Designing a minibinder against an HD/PDEase domain-containing protein from Dikarya

Target sequence: MEHNNTIPKLSNSVLEHLPQADICKAALDLAWRALPEPIFNHVIRTFLLARWLSEKEGSEWCQPNNLRLLYVACICHDLGTSDLYNGSQRFEIEGADAAKAHLLSHGISEELSHQVWIAIALHTSPGIAERIYPLSRLVRYGVMMDFSLATRQAMGAVEYSSEIESHLPRLDIEKVLGDAVVHQSEQLDQCDGSTLPDTTKHPKASWPGILLRAHLDNPSHRGVNPAF

Starting binder: SEVGALIKEFLELVKEVGIDNPEAKKLLEVFVNFIKEHGSSDKYKNLTPEELMNMSDEELDKIFEGNPKAYKAIELLDMLIDELKRLKKQ

Co-folded model of the target and the binder:
């Protein structure tokens, strides 16, 4: 679904938490053009949750100059699920490439841009994302808190997440995101039987591969993918 | 099983931090509630923290047996174990 080029008016309570540097405004515009509203809202909620966690833990990533990098990482992390950024690689890598290109074009160093690349590339890789860099941990937990009640309970984010959702509604995000990922993977799936192909787009053990298999095992599922 | 081994590690860390620690108690309750919602059998719908703490290795291996969301349990356990290790270092 295409949006007009006008970003919807965000509530003042959301806007006051968003960094306003040019690189950040450009990232938000890019996400709006690429992502349907449910995923657009999800990436903003991801940032708000990641920022909240960074403040709770006293992370350097909530400091103003670093915050813009956390913001770009969160806002761009699902770009690879869109038609605009779809490619031959799994969506995490396509999104990471897009975010890194955005940062480099705005003069961010290779080193910092690559940390954002790592955070996005690994955001569906538990055990690694949480430990490889503090930025990657924040992005990973921002995503987990948006999808997992158990994670929100463990981190103490239930009330804040509910407040965020009152301004940035979910709009069936689990269904929308799961369908987008499977659609990209299914187009390349040449297996009609019980065997899933292991490709760079949907490696068997990856999150897209897991969702694809769940869909192929029960293609008449309704609503949310059974593995989501 | 990988899931059962992670559950055992998690429960051992809960014991090491101490069930009287309110943060450790919270994390245990989070996982018990996750099992109640997603465990592979209806018998877990009334599971208590005490019952979980007393399960054998064989019983732990069965909690998510045949469950398509078993990988979700692994993700959650990795996070909970990490948080318990942070509490233990305090």
């Amino acid at each position: 679904m295409e949006h007009n080029n006008t970003i919807p008016k965000l509530s003042n309570s959301v806007l006051e938490h968003l960094p306003q540097a040019d690189i950040c405004k450009a990232a938000l515009d890019l996400a709006w053009r690429a992502l349907p509203e449910p995923i657009f809202n999800h990436v903003i909620r991801t940032f708000l949750l990641a920022r909240w966690l960074s403040e709770k833990e006293g992370s350097e990533w909530c400091q103003p100059n670093n915050l813009r990098l956390l913001y770009v990482a969160c806002i761009c992390h699902d770009l690879g699920t869109s038609d605009l950024y779809n490619g031959s690689q799994r969506f995490e890598i396509e999104g990471a490439d897009a975010a890194k290109a955005h940062l480099l074009s705005h003069g961010i160093s290779e080193e910092l841009s690559h940390q954002v690349w790592i955070a996005i590339a690994l955001h569906t890789s538990p055990g690694i994302a949480e430990r490889i860099y503090p930025l990657s941990r924040l992005v990973r937990y921002g995503v987990m808190m948006d999808f997992s009640l158990a994670t929100r309970q463990a981190m103490g984010a239930v009330e804040y997440s509910s407040e965020i959702e009152s301004h940035l509604p979910r709009l069936d995000i689990e269904k929308v995101l799961g369908d987008a990922v499977v659609h990209q993977s299914e187009q390349l799936d040449q297996c009609d039987g019980s065997t899933l192909p292991d490709t760079t787009k949907h490696p068997k053990a990856s999150w897209p591969g897991i969702l694809l298999r769940a869909h192929l095992d029960n293609p008449s599922h309704r609503g949310v993918n059974p593995a989501f | 099983s990988e899931v059962g081994a992670l559950i055992k590690e998690f429960l051992e860390l809960v014991k090491e931090v101490g069930i009287d620690n309110p943060e450790a108690k919270k994390l245990l309750e989070v996982f018990v509630n996750f099992i109640k919602e997603h465990g592979s059998s209806d018998k877990y719908k009334n599971l208590t923290p005490e019952e979980l703490m007393n399960m054998s290795d064989e019983e732990l291996d069965k909690i998510f047996e045949g469950n398509p969301k078993a990988y979700k349990a692994i993700e959650l356990l990795d996070m909970l174990i990490d948080e318990l290790k942070r509490l233990k270092k305090q």

The structures and effects described here are predictions from a structural model, plausible but untested by experiment.

Step 1. Owing to D78->I/R86->K, the complex is predicted to strengthen. In binder helix 5, D78 only grazes the target's loop residues P126 and G127, whereas I78 packs against both. A hydrocarbon side chain probably suits this nonpolar patch better than a carboxylate. Binder position 86 stays positive and close to target R137. The pair, whose effects are not separated, becomes the current lead.

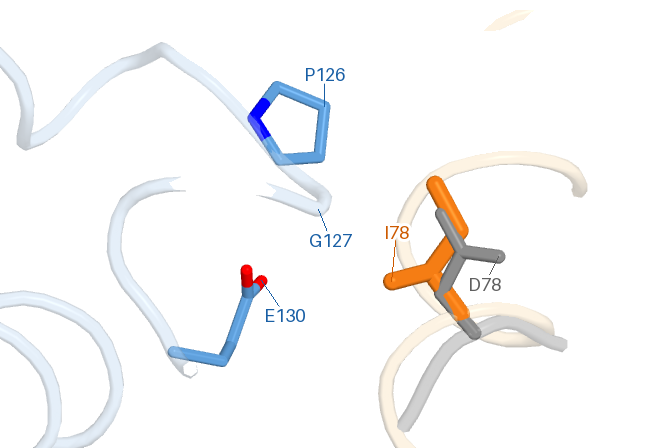
D78->I beside target P126, G127 and E130, with the old side chain gray, the new one orange and target residues blue. Dashes in these pictures mark polar contacts in a single prediction; a bond that most other predictions lack is treated as absent in the text.

Step 2. L76->F/L80->E gives what is probably a far worse binder in the model. In the current lead, L76 packs against target A150 and L80 brushes target A154. The variant has no reliable placement, so its contacts are unknown. A bulky ring or a charge may fit poorly against these small alanines.

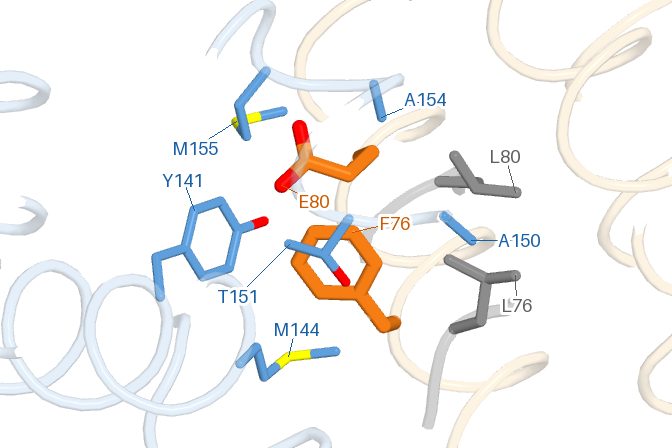
L76->F/L80->E laid onto the earlier pose, near target A150, T151 and A154.

Step 3. With the current lead as the baseline, I78->L/E83->R sharply lowers predicted affinity. Binder L78 keeps target P126 but loses G127. Binder E83 forms a salt bridge with target R137 and packs on M155, though it also lies near the like-charged E57. R83 trades all this for a hydrogen bond to the target backbone at A154, and the lost packing may contribute to the drop.

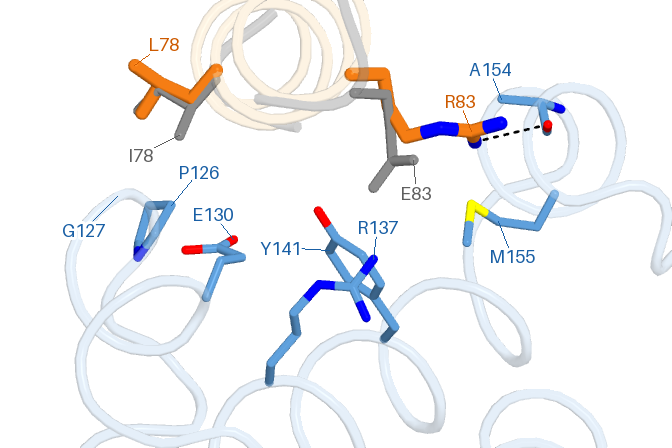
I78->L/E83->R among target P126, G127, R137, A154 and M155.

Step 4. With E75->Q/K86->F in place, the binder is expected to bind much worse. Binder E75 packs on target P126 and pairs with R140, while Q75 holds no lasting contact. The binder adopts a different pose, with F86 against target Q89, R90 and I93. An exposed aromatic ring may favor this competing site.

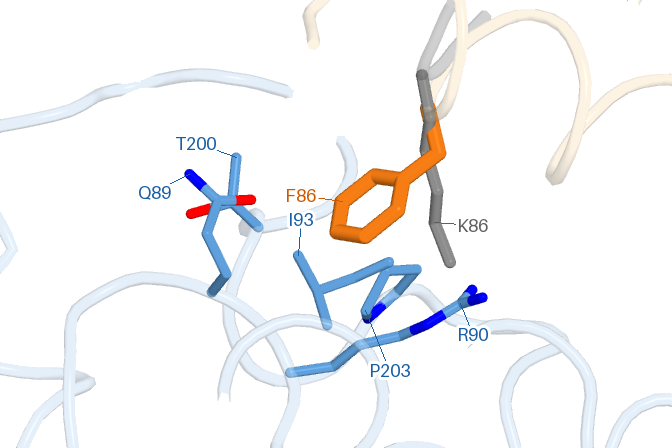
K86->F near target Q89, R90 and I93, with the old binder laid onto the new pose.

Step 5. V30->H/M79->K strongly destabilizes the modelled complex. V30, in binder helix 2, packs on target A150, Q153 and A154, and binder M79 on target Y141, T151 and A154. The variant cannot be placed with confidence. Covering polar or charged groups with this largely nonpolar surface is probably costly.

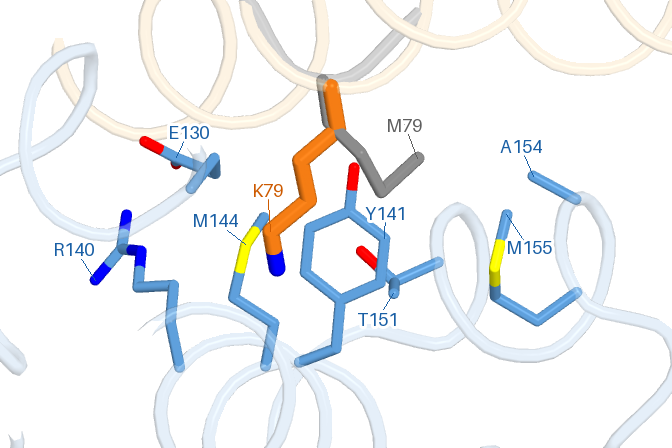
M79->K laid onto the earlier pose, near target Y141, T151 and A154.

Step 6. There is reason to expect that K26->Y/E75->L makes binding much weaker. Binder K26 hardly reaches the target, while Y26 packs on target Q153 and hydrogen-bonds to its backbone. Binder L75 packs on target P126, R140 and M144, but the salt bridge is gone, and binder V30 loses target A154. Leaving R140 without a polar partner may outweigh the added packing.

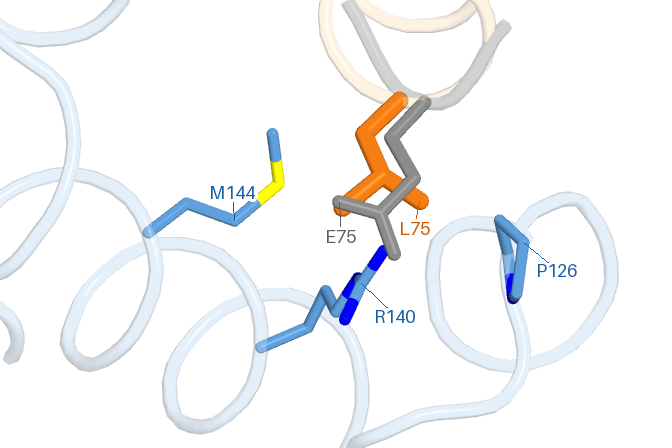
E75->L beside target P126, R140 and M144.

Step 7. Owing to L27->V/K69->Y, the complex is predicted to weaken. Binder L27 rests on target A154 and the binder loop residue K69 on target A227, and neither replacement keeps a steady contact. Binder Y71 also loses target W207 and A227. These losses plausibly outweigh new links from binder K72 to the target's F228 backbone and from binder K86 to target E57.

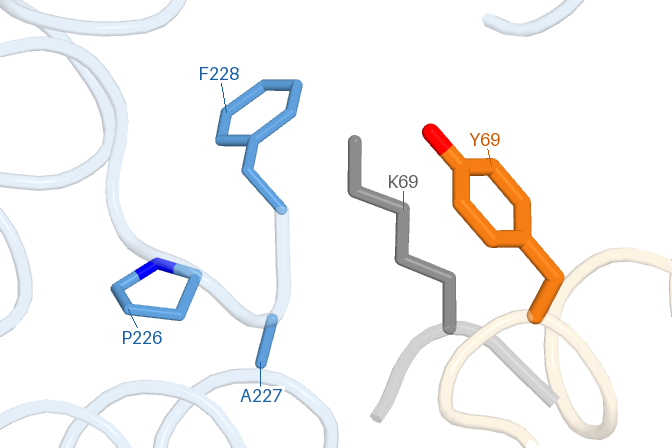
K69->Y near target P226, A227 and F228.

Step 8. L27->K/E83->K yields a binder predicted to be far worse. Neither lysine settles on the target, and the pose shifts. Binder helix 2 loses L27's packing on target A154, while helix 5 loses E83's contacts with target R137 and M155. Releasing both at once may explain the movement.

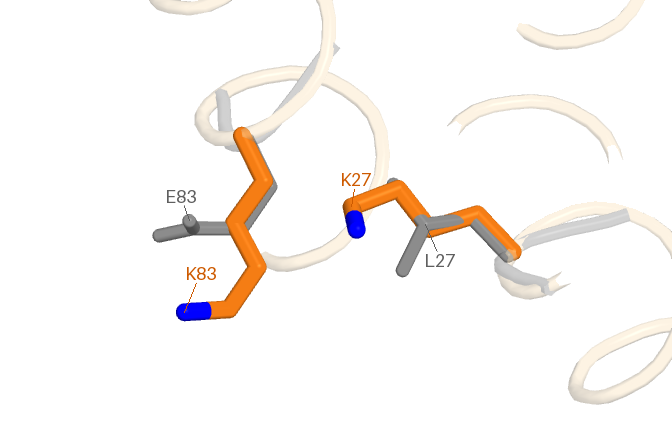
L27->K/E83->K with the old binder laid onto the new pose and no target residue close enough to draw.

Step 9. Relative to the current lead, V30->S/M79->N greatly lowers predicted affinity. No dependable pose emerges. These replacements are small and uncharged, so together with step 5 they suggest that the target surface around A150 and Y141 needs nonpolar cover from at least one of the two binder positions.

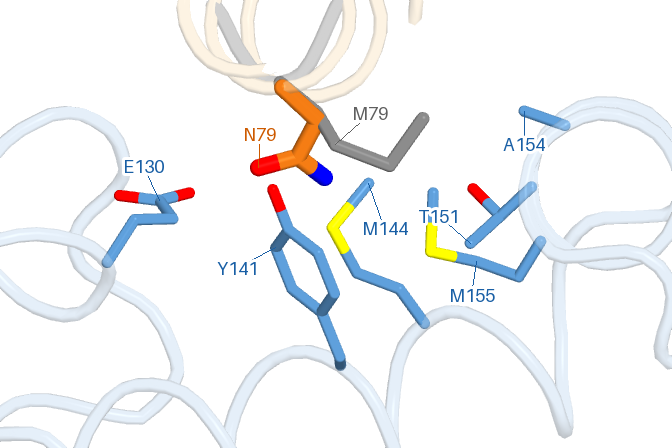
M79->N laid onto the earlier pose, near target Y141, T151 and A154.

Step 10. With I78->Y/E83->R in place, the binder is expected to bind about the same. Binder Y78 retains target P126 and G127. This time R83 keeps target M155 and pairs with E57, although it sits near the like-charged R137. Binder D82 picks up target R137 and Y141, perhaps compensating. Arginine at 83 is therefore tolerable in some settings, and step 3 differs from this variant only in having leucine at 78. The current lead stays.

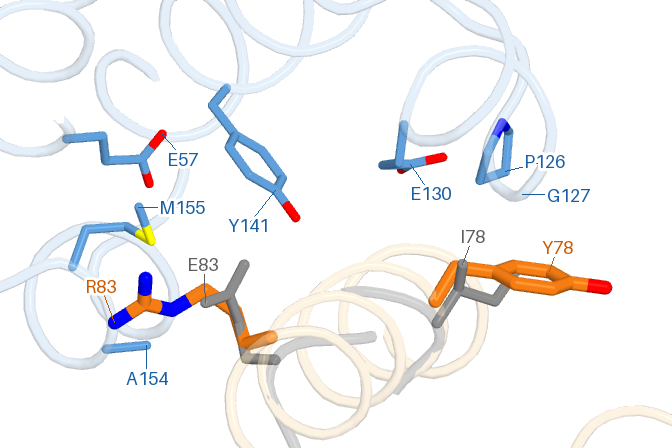
I78->Y/E83->R among target E57, P126, G127 and M155.

Step 11. M79->Q/D82->H greatly destabilizes the predicted complex, leaving no trustworthy pose. Again a polar side chain replaces binder M79 against target Y141. Binder D82 lies only loosely against target E130, R131, R137 and Y141, but its negative charge may still help beside the two arginines.

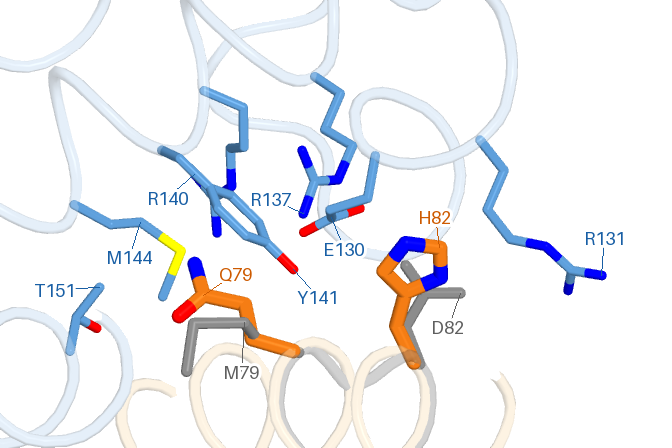
M79->Q/D82->H laid onto the earlier pose, near target R131, R137, Y141 and T151.

Step 12. The model suggests that V30->M/F34->M makes binding much weaker. Both mutations lie in binder helix 2, where V30 packs around target A150 and F34 just grazes it. The variant has no reliable pose even though both positions stay hydrophobic, so side-chain shape or the binder's own packing may matter.

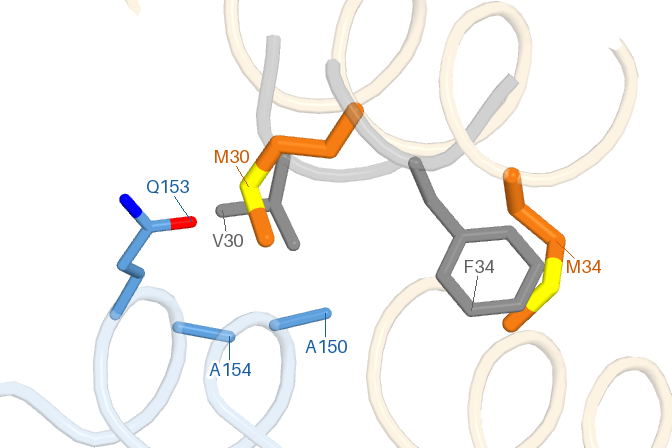
V30->M/F34->M near target A150, Q153 and A154.

Step 13. Owing to Y71->H/E83->L, the modelled complex weakens severely, and its pose is uncertain. Binder Y71 packs on target W207, I210 and A227 and hydrogen-bonds to the A227 backbone, a job the smaller histidine probably cannot do. Leucine at binder position 83 also cannot pair with target R137.

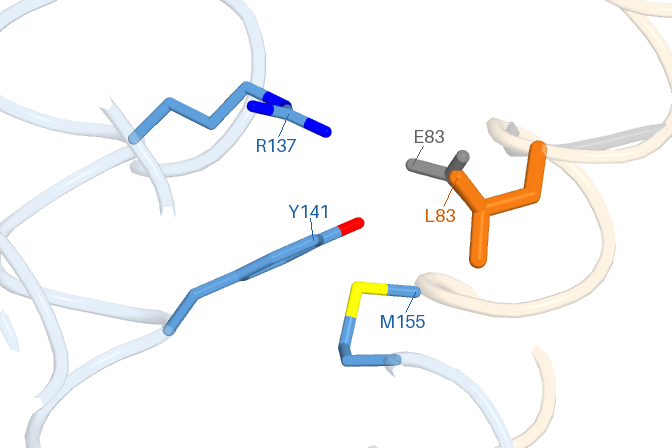
E83->L laid onto the earlier pose, near target R137, Y141 and M155.

Step 14. E75->N/M79->V gives what is probably a better binder in the model. Binder N75 hydrogen-bonds to target R140 in place of the salt bridge. Binder V79 keeps target Y141 and exchanges T151 and A154 for M144 and M155. Nearby, binder I78 moves from target G127 to E130, D82 replaces E83 as the partner of target R137, and K86 pairs with target E57. Shorter side chains that stay polar at 75 and nonpolar at 79 may let helix 5 seat better. The pair is carried forward as the current lead.

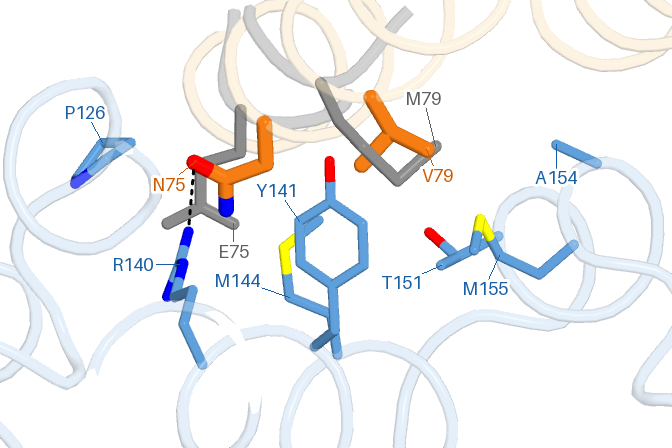
E75->N/M79->V among target R140, Y141, M144 and M155.

Step 15. Against the current lead, K26->Y/V30->M sharply lowers predicted affinity. Binder Y26, like the lysine, only skims target Q153, while binder M30 keeps target A150 and Q153 and adds A154. The contacts do not explain the drop, though each mutation has already appeared in an unfavorable pair.

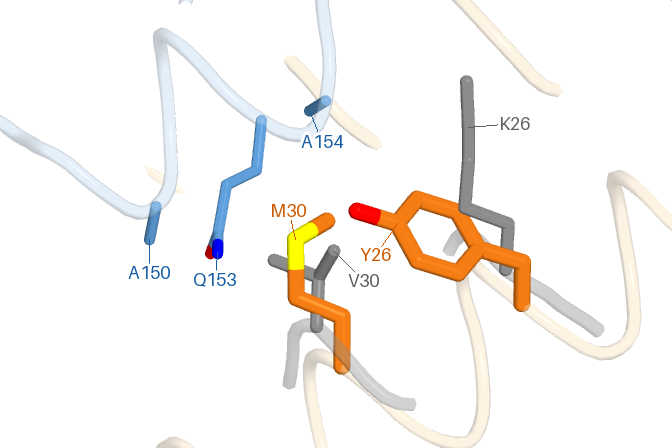
K26->Y/V30->M beside target A150, Q153 and A154.

Step 16. With P68->D/K69->Q in place, the binder is expected to bind much worse. In this binder loop, P68's light contact with target I210 and A227 disappears, and Q69 grazes target P226 instead of packing on A227. Binder Y71 loses target W207, and binder K72 swaps packing on target F228 for a backbone hydrogen bond. The original loop may hold the start of helix 5 in position.

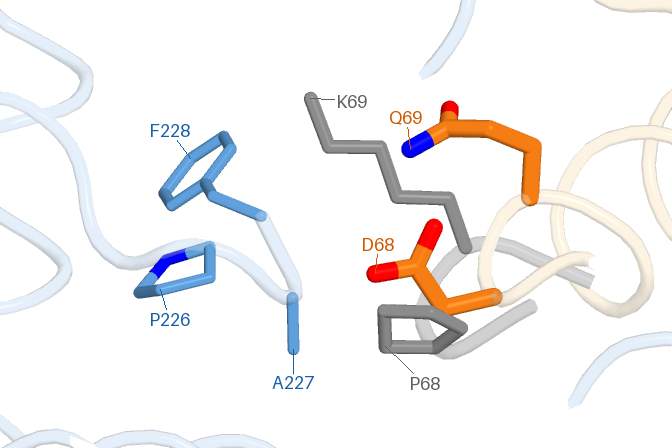
P68->D/K69->Q near target P226, A227 and F228.

Step 17. K69->R/I78->V strongly destabilizes the modelled complex. Binder R69 keeps target A227 and adds a hydrogen bond to the P226 backbone. Binder V78 keeps target E130 but trades P126 for G127, and binder V79 loses target M144. Thinner packing may be responsible, although these modest changes hardly account for so large a drop.

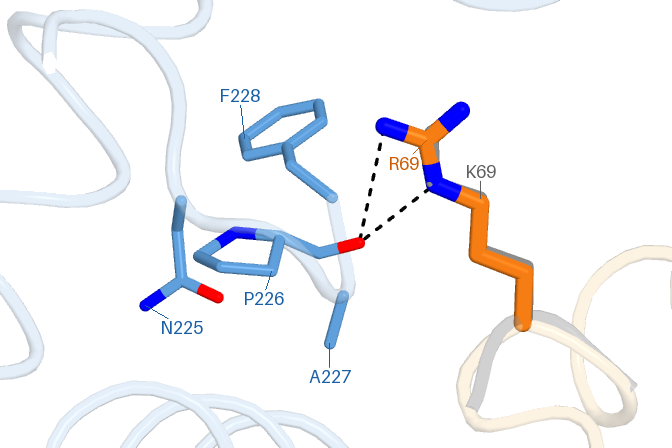
K69->R beside target P226, A227 and F228.

Step 18. There is reason to expect that L76->V/E83->P makes binding weaker. Binder V76 still packs on target A150, but P83 gives up target M155. Binder V79 loses target M144, and binder K86 its salt bridge to target E57. Proline lacks the backbone NH that a helix needs, so it may distort this stretch. The current lead stays.

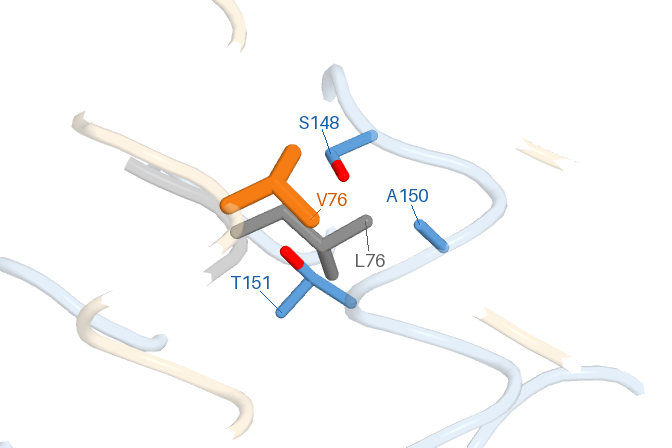
L76->V beside target S148, A150 and T151.

The best design overall comes from step 14 and carries E75->N/D78->I/M79->V/R86->K. It is predicted to bind far better than the starting binder, with a confidently modelled interface.

Final sequence: SEVGALIKEFLELVKEVGIDNPEAKKLLEVFVNFIKEHGSSDKYKNLTPEELMNMSDEELDKIFEGNPKAYKAINLLIVLIDELKKLKKQ

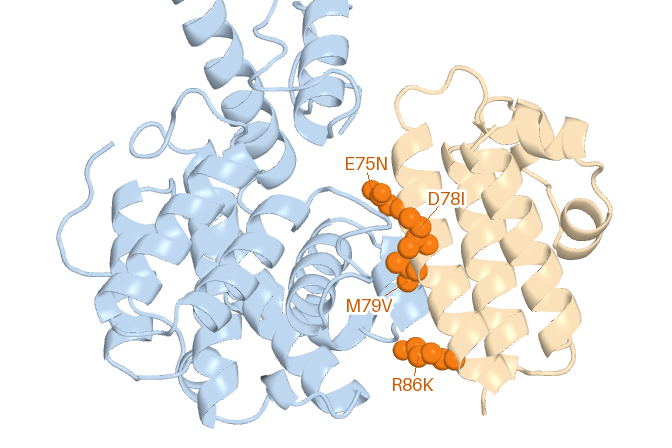
The final complex, with the target pale blue, the binder pale orange and side chains that differ from the start as orange spheres.

The predictions favor an interface carried mainly by binder helix 5, though every mutation is tested in a pair and single-position preferences remain inferences. They favor tyrosine at 71 against target W207, I210 and A227, supported by P68, K69 and K72. Position 75 suits a short polar partner for target R140. Position 78 suits isoleucine, or possibly tyrosine, against target P126, and 79 a compact hydrophobe against target Y141, M144 and M155. Binder D82 and K86 supply opposite charges for target R137 and E57, while 83 does best when it reaches target M155. Binder L27, V30 and L76 provide aliphatic cover for target A150 and A154.

The predictions argue against polar residues at 30 and 79, methionine at 30, tyrosine at 26, an aromatic ring at 86, proline within helix 5 and changes to the loop before Y71. Extra contacts alone do not reliably improve predicted binding.